Designing a minibinder for a ChrR-like cupin domain

The binder covers a patch of strand and loop on a ChrR-like cupin domain-containing protein from Pseudomonadota. This surface offers aromatic and aliphatic side chains, exposed backbone groups and the target's C-terminal tail. Every structure and binding effect described here comes from computer models, and none is measured.

Target sequence: MFKTALKAISAAALIALSTAAFAGGDEDHMTQLKDIEWTQFGNTPLHLSVLWGDRETGPYGMYLKIPGGFHVVEHGHTNTYYAVTIQGQWEHTRAGKKEVLPVGSFVMQPGEEFHDDACVGPKDCILLVVQNGKGDVLLPQ

Starting binder, a helical protein of 76 residues: MSEKKKKIRELQKMKYKVVKEKKPISDEDLEKAKKLLKELKASKEQAKEAYELLNNPSEDTVGAFIFLMSRIYNSR

A model of the two together, with the target as the first chain:
Amino acid sequence: MFKTALKAISAAALIALSTAAFAGGDEDHMTQLKDIEWTQFGNTPLHLSVLWGDRETGPYGMYLKIPGGFHVVEHGHTNTYYAVTIQGQWEHTRAGKKEVLPVGSFVMQPGEEFHDDACVGPKDCILLVVQNGKGDVLLPQ
Amino acid sequence: MSEKKKKIRELQKMKYKVVKEKKPISDEDLEKAKKLLKELKASKEQAKEAYELLNNPSEDTVGAFIFLMSRIYNSR
Repeated sequence: MFKTALKAISAAALIALSTAAFAGGDEDHMTQLKDIEWTQFGNTPLHLSVLWGDRETGPYGMYLKIPGGFHVVEHGHTNTYYAVTIQGQWEHTRAGKKEVLPVGSFVMQPGEEFHDDACVGPKDCILLVVQNGKGDVLLPQ
Repeated sequence: MSEKKKKIRELQKMKYKVVKEKKPISDEDLEKAKKLLKELKASKEQAKEAYELLNNPSEDTVGAFIFLMSRIYNSR
């Protein structure tokens, strides 16, 4: 008799924890690429969509879209980023080494290290970018 | 837009400007910016635009500058 009651309570507690966490968090946990809402990044042809967190204040993850053929000149960031090519041919240059990074490629870009980025057209590049701190831009030396 | 709404918008812009005011670009960053403009062989007009950007600080002045330089690079 007590074993049946304990199982029922445990199942209800797990359901309640799941619903409470869902009700208190983000509503969009799964989004198809075609449904991503793009925001223009400043006065640039780049677009982004923050998937979680807040790029201005702390850790975040985003999709970043670079137009095909566009080159982002040498720059750095305070915080390390991790990126995966989701679409297109991403060209990344760091430490004197240039790599063309097709879909599925992974980069760990150390913070404060200067690097170039480009998208080898004609298809736009989409990157998943994750940073364990706020985003910024540093001028090269 | 009514005069009341227009006045409210102007007051909000003034408050936002005061709260979001940023420090001028550092002397070190200014020298880095000059070097980048030279490396890109920016025209006099492009350099003027870049310096106007740097002299009107925002929340992400360095970021805006890098992307302006990227637009110059891509226009070559």

At the outset, the binder relies mainly on helix 4. Its Val62, Phe65 and Ile66 meet the target's tail around Leu139, and its Phe67 lies against target Phe41, Thr44, Leu46 and Val72. Binder Ser70 and Asn74 hydrogen-bond to the backbone of target Val73 and His71, respectively, while binder Tyr73 rests on those same two residues. From helix 2, Asp29 and Lys32 also reach the tail.

Each swap changes a binder residue. Every mutant is made from the current lead, the best design so far, and compared with it.

What does p.Ala64Asp, which adds a negative charge to helix 4, do to the starting design?

Result: a predicted gain, and the mutant becomes the current lead. Neither alanine nor aspartate makes steady contact with the target here. The binder settles into a different position, but no direct contact explains the benefit.

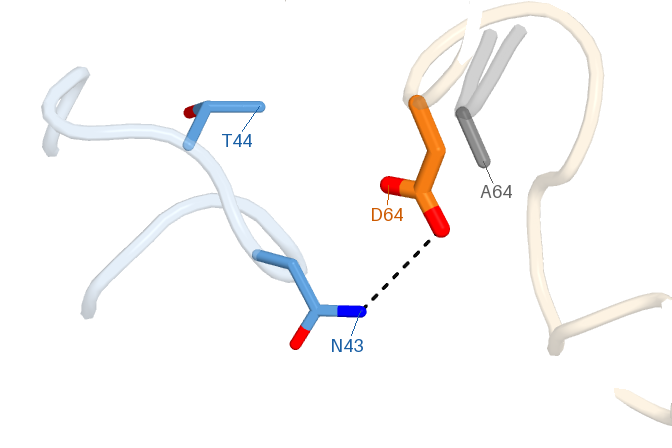
The p.Ala64Asp swap near target Asn43 and Thr44, with the old side chain gray, the new one orange and target residues blue. The close-ups each come from a single predicted structure, whose polar contacts are dashed; the text counts only contacts that most of the models share.

How does p.Phe67Ile, trading a ring for a branched chain in helix 4, affect the complex?

Result: it is predicted to be neutral and is not kept. In the current lead, Phe67 touches target Thr44, while isoleucine reaches Phe41 as well. The binder moves, bringing its Ser70 against target Val72 and letting its Arg71 hydrogen-bond to the backbone of target Asn43. The added contacts yield no net advantage.

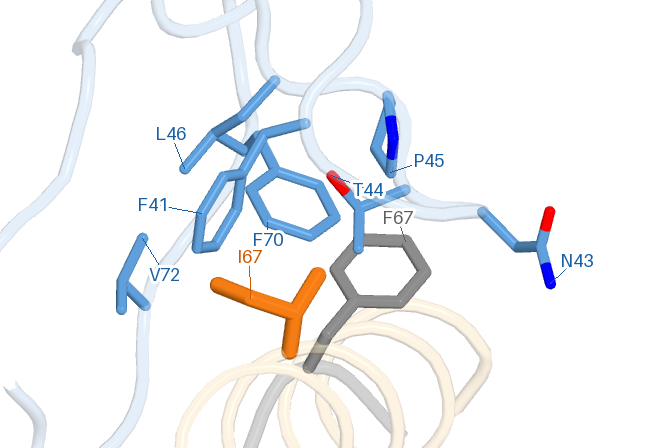
The p.Phe67Ile swap with target Phe41, Thr44, Leu46 and Val72.

What happens when p.Asp29Lys reverses a charge in helix 2?

Result: a large predicted loss, so Asp29 stays. The aspartate lies against target Leu139, but with lysine the binder cannot be placed reliably on the target. There are therefore no trustworthy new contacts from which to read a cause.

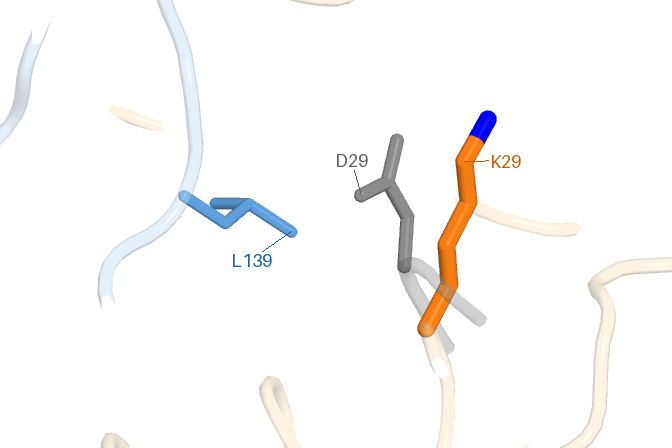
The p.Asp29Lys swap beside target Leu139.

What follows from p.Arg71Gln, a shorter, uncharged side chain in helix 4?

Result: the modelled interface improves greatly, and this mutant is the new lead. Arginine only grazes target Asn43, Pro45 and Phe70, whereas glutamine hydrogen-bonds to the backbone of Asn43. The binder also repositions and brings helix 1 into play. Its Lys5 and Arg9 form salt bridges with target Asp116 and Glu74, respectively, and its Ile8 meets target Val73. Binder Asp29 and Lys32 leave target Leu139, and binder Val62 leaves target Val137. The benefit probably reflects this whole rearrangement as well as the compact amide's fit.

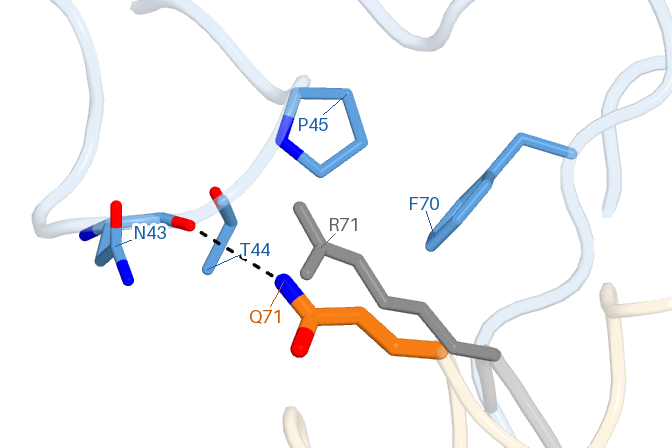
The p.Arg71Gln swap with target Asn43, Thr44, Pro45 and Phe70.

How does the complex respond when p.Phe67Gly removes a side chain from helix 4?

Result: the swap is predicted to stabilize the complex and is carried forward. In the repositioned binder, Phe67 contacts target Phe41, Thr44 and Leu46, while glycine merely brushes Thr44. Lost packing and glycine's poor helix propensity would normally be costs, so the contacts do not explain this gain. Together with the neutral isoleucine swap, it suggests that the ring is dispensable.

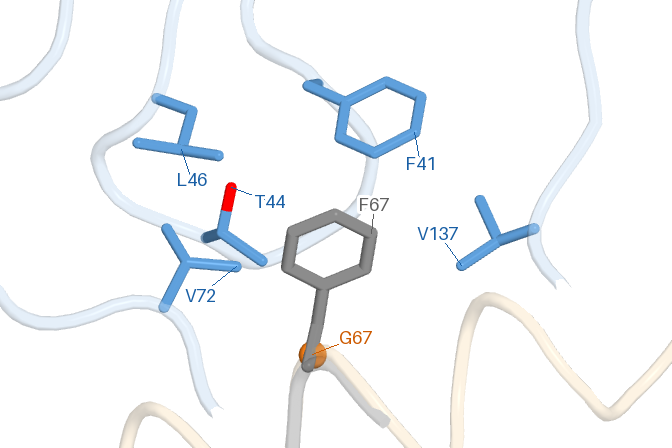
The p.Phe67Gly swap with target Phe41, Thr44 and Leu46.

What comes of p.Gln12Met/p.Tyr16Trp, which makes helix 1 more hydrophobic?

Result: the modelled interface deteriorates sharply, and both swaps are dropped. Methionine keeps Gln12's contacts with target Leu139 and Pro140 but loses its hydrogen bond to the backbone of target Glu74. Tryptophan keeps Tyr16's contacts with target Leu139 and Gln141 but loses the hydrogen bond to Gln141. The missing polar bonds are a plausible cause, though the blame cannot be divided between the swaps.

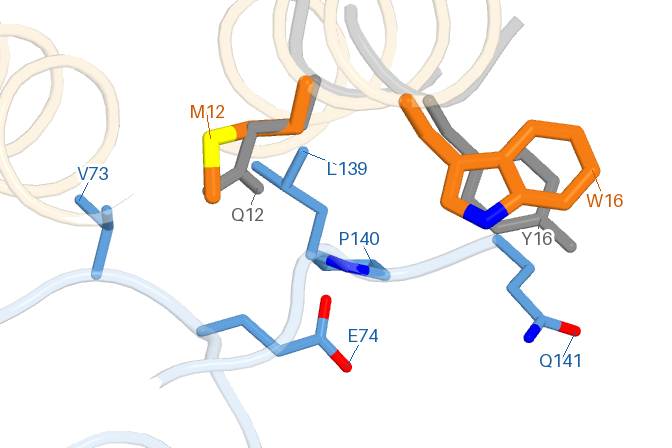
The p.Gln12Met/p.Tyr16Trp swaps with target Glu74, Leu139, Pro140 and Gln141.

What is the effect of trimming a charged helix 1 residue with p.Arg9Ala?

Result: the predicted binding is about the same, and Arg9 stays. Alanine gives up the salt bridge with target Glu74 and makes no lasting contact. Binder Gln12 also loses target Pro140, and binder Tyr16 loses its hydrogen bond to target Gln141. These interactions appear expendable. Surface salt bridges often contribute little, because water competes for both charges.

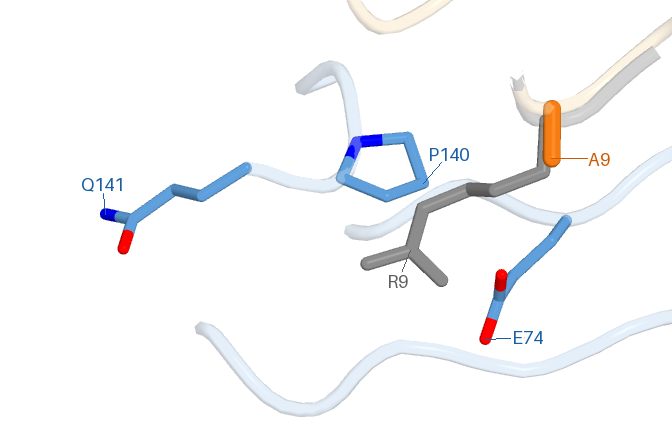
The p.Arg9Ala swap with target Glu74, Pro140 and Gln141.

How does p.Asn74His fare near the end of helix 4?

Result: it is predicted to be deleterious and is set aside. Asn74 touches target Phe70 and His71 and hydrogen-bonds to the backbone of His71. Histidine keeps the Phe70 contact but bonds to the backbone of target Gly69 instead, while binder Gln71 gains contact with target Phe70. The substitute bond apparently does not make up for leaving target His71.

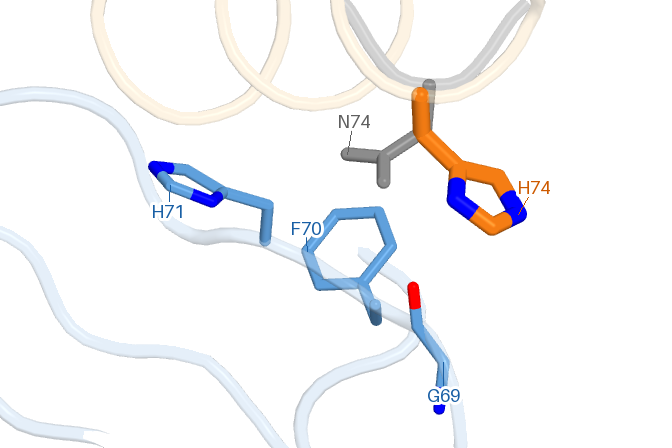
The p.Asn74His swap with target Gly69, Phe70 and His71.

What changes when p.Tyr73Phe takes a hydroxyl off helix 4?

Result: no appreciable change is predicted, so the current lead stands. Both rings lie against target His71 and Val73, which suggests that the hydroxyl adds little to this contact.

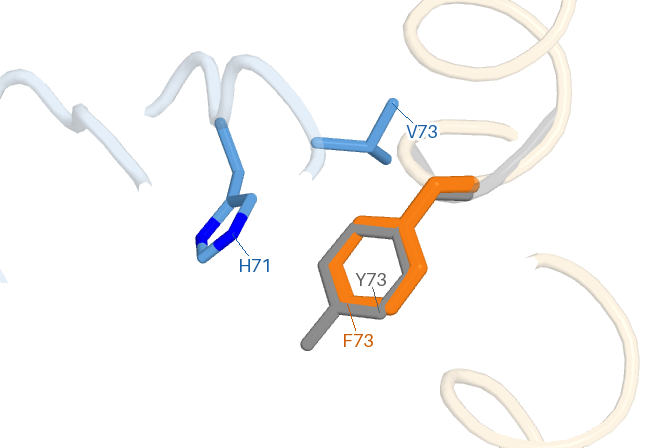
The p.Tyr73Phe swap with target His71 and Val73.

What does p.Met69Ile/p.Tyr73Leu do, placing two branched side chains in helix 4?

Result: the pair is predicted to destabilize the complex strongly and is discarded. Isoleucine sits against target Val73, which Met69 only skims, and leucine retains Tyr73's contacts with target His71 and Val73. Binder Val62, Ile66 and Gln71 gain contacts with target Val137, Val73 and Pro45, respectively, while binder Gln12 loses target Leu139. These changes do not account for so large a loss. Leucine may be a poor substitute for a flat ring, but either swap could be responsible.

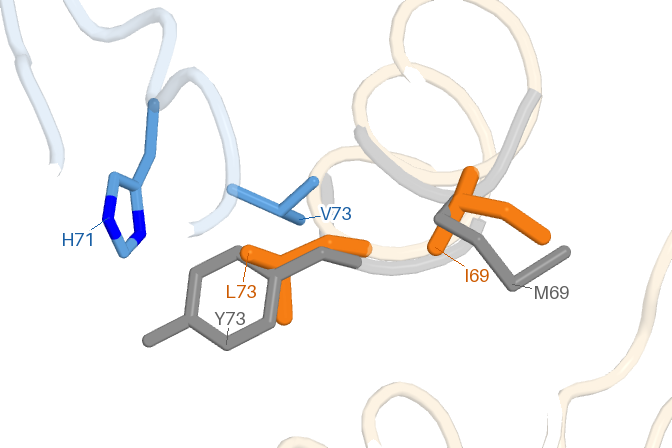
The p.Met69Ile/p.Tyr73Leu swaps with target His71 and Val73.

How does a large aromatic residue in helix 4, p.Asn74Tyr, compare with the small amide?

Result: a large predicted loss, and Asn74 is retained. Tyrosine lies along target Gly69 and Phe70, giving up both the contact with target His71 and the hydrogen bond to its backbone. Histidine loses these too, so asparagine's size and bonding geometry seem particularly suited to this strand.

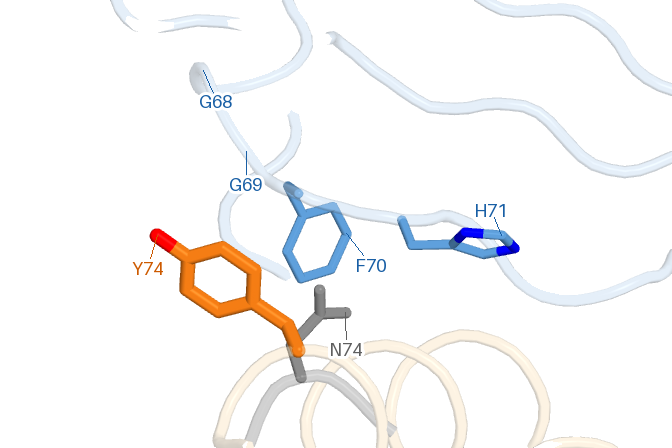
The p.Asn74Tyr swap with target Gly69, Phe70 and His71.

What happens with p.Val62Thr, which adds polarity early in helix 4?

Result: the swap is predicted to be neutral, and Val62 remains. Threonine has nearly the same branched shape as valine and keeps its contacts with target Leu138 and Leu139. A hydroxyl seems to be tolerated here.

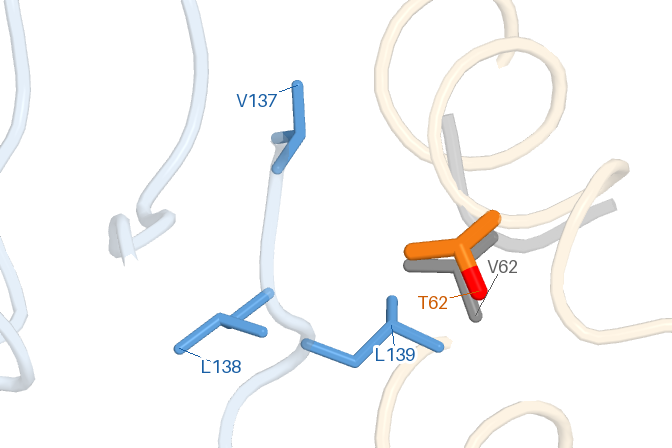
The p.Val62Thr swap with target Val137, Leu138 and Leu139.

How does p.Gln12Arg, a longer, charged side chain in helix 1, affect the interface?

Result: the modelled interface deteriorates, so Gln12 stays. Arginine has no steady target contact, forfeiting the hydrogen bond to the backbone of target Glu74 and the contacts with target Leu139 and Pro140. The binder shifts, and its Ile8, Arg9 and Lys13 lose target Val73, Glu74 and Gln141, respectively. In exchange, binder Lys20 forms a salt bridge with target Glu56, and binder Asp29 returns to target Leu139. As with the methionine mutant, losing the backbone bond accompanies a setback, which suggests that glutamine helps anchor helix 1.

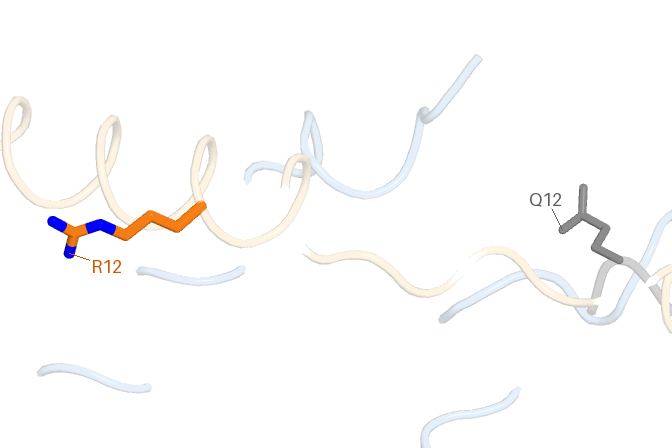
The p.Gln12Arg swap, with the old binder laid onto the new pose and no target residue near enough to draw.

What does the much bulkier p.Val62Trp do where helix 4 meets the target's tail?

Result: a predicted loss, and the swap is not adopted. Tryptophan keeps valine's contacts with target Leu138 and Leu139 and adds Val137. Although it touches more of the target, its bulk may fit poorly against the tail.

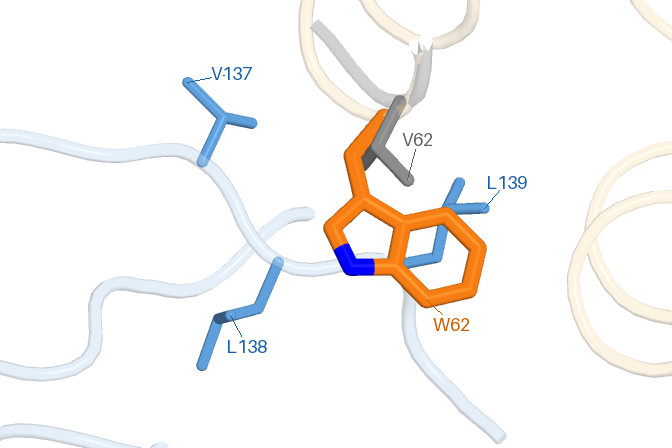
The p.Val62Trp swap with target Val137, Leu138 and Leu139.

What is the outcome of p.Glu49Asn/p.Tyr73Ser, in helices 3 and 4?

Result: the pair is predicted to destabilize the complex, leaving the current lead in place. Glu49 has only a glancing contact with target Asn43, and asparagine has no steady one. Serine scarcely reaches target His71 and Val73, which tyrosine covers. Loss of the ring is the likelier cause, given that phenylalanine is tolerated, but neither swap is tested alone.

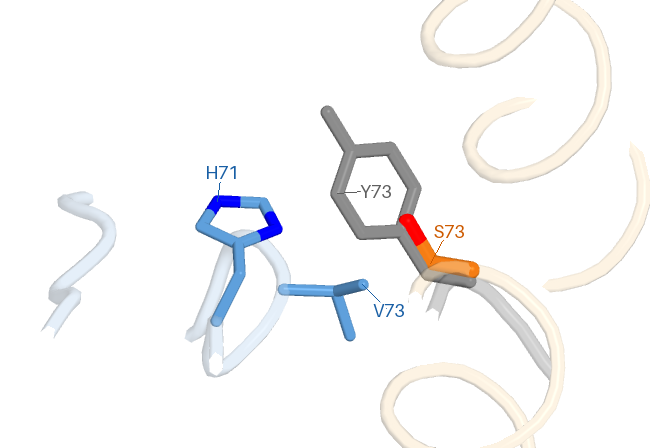
The p.Tyr73Ser swap with target His71 and Val73.

How does p.Val62Leu, one carbon larger, behave in helix 4?

Result: it is predicted to be deleterious and is dropped. Leucine holds on to target Leu139 but loses Leu138. With threonine tolerated and both larger residues disfavored, this position seems to prefer a small side chain that branches close to the backbone.

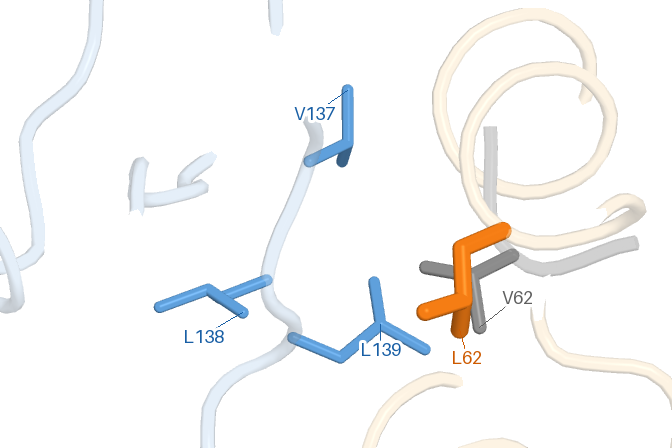
The p.Val62Leu swap with target Val137, Leu138 and Leu139.

What do the conservative swaps p.Lys13Arg/p.Ile66Leu achieve in helices 1 and 4?

Result: together they are predicted to be beneficial, and both enter the current lead. Arginine keeps Lys13's contact with target Gln141 and adds a hydrogen bond to its backbone. Ile66 touches target His75, Val137 and Leu139, whereas leucine exchanges Leu139 for target Val72 and Val73. Binder Val62 trades target Leu138 for Val137, and binder Gln12 and Tyr16 lose target Leu139. The new bond, the redirected packing or both could supply the gain.

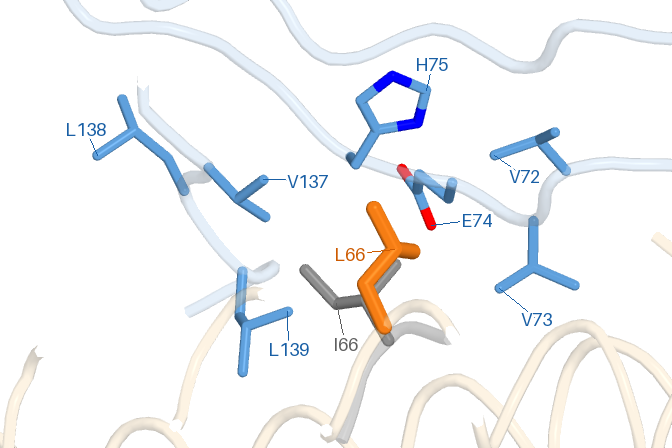
The p.Ile66Leu swap with target Val72, Val73, His75, Val137 and Leu139.

This mutant is the best design overall. It carries p.Lys13Arg/p.Ala64Asp/p.Ile66Leu/p.Phe67Gly/p.Arg71Gln, shows a large predicted gain over the start and has a confidently modelled interface.

Final binder sequence: MSEKKKKIRELQRMKYKVVKEKKPISDEDLEKAKKLLKELKASKEQAKEAYELLNNPSEDTVGDFLGLMSQIYNSR

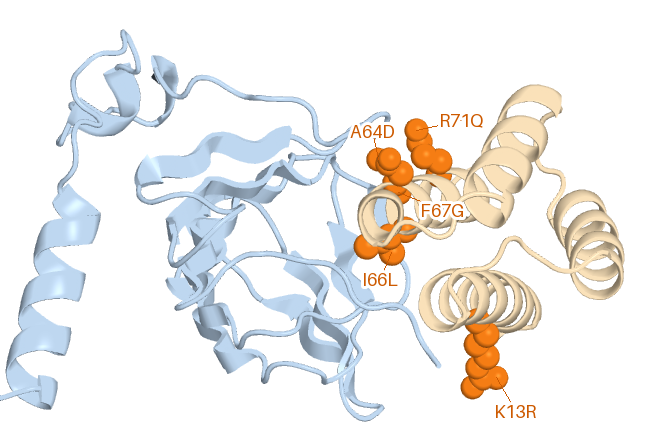
The whole final complex, with the target pale blue, the binder pale orange and side chains that differ from the start as orange spheres.

For this target, the predictions favor compact polar side chains that reach exposed backbone. Binder Asn74 bonds to target His71, Gln71 to target Asn43, and Gln12 to target Glu74. Binder Ser70 bonds to target Val73 as well, though its importance is untested.

Around these bonds, the models favor a tyrosine or phenylalanine at binder position 73, over target His71 and Val73, and a small valine or threonine at position 62, against the tail. Binder Leu66, lying among target Val72, Val73, His75 and Val137, and binder Arg13, at target Gln141, are favored as a pair. Binder position 67 needs no side chain, and Asp64 helps without any steady contact. Helix 1 also forms salt bridges with target Asp116 and Glu74, although the latter appears optional.

The predictions argue against rings at binder position 74, larger residues at 62, replacing Gln12 and, at least in the early pose, lysine at 29. Both double mutants that remove the ring at binder position 73 also fare poorly. On this surface, extra bulk and extra contacts are unreliable guides, and the models favor side chains that fit the space and preserve the backbone hydrogen bonds.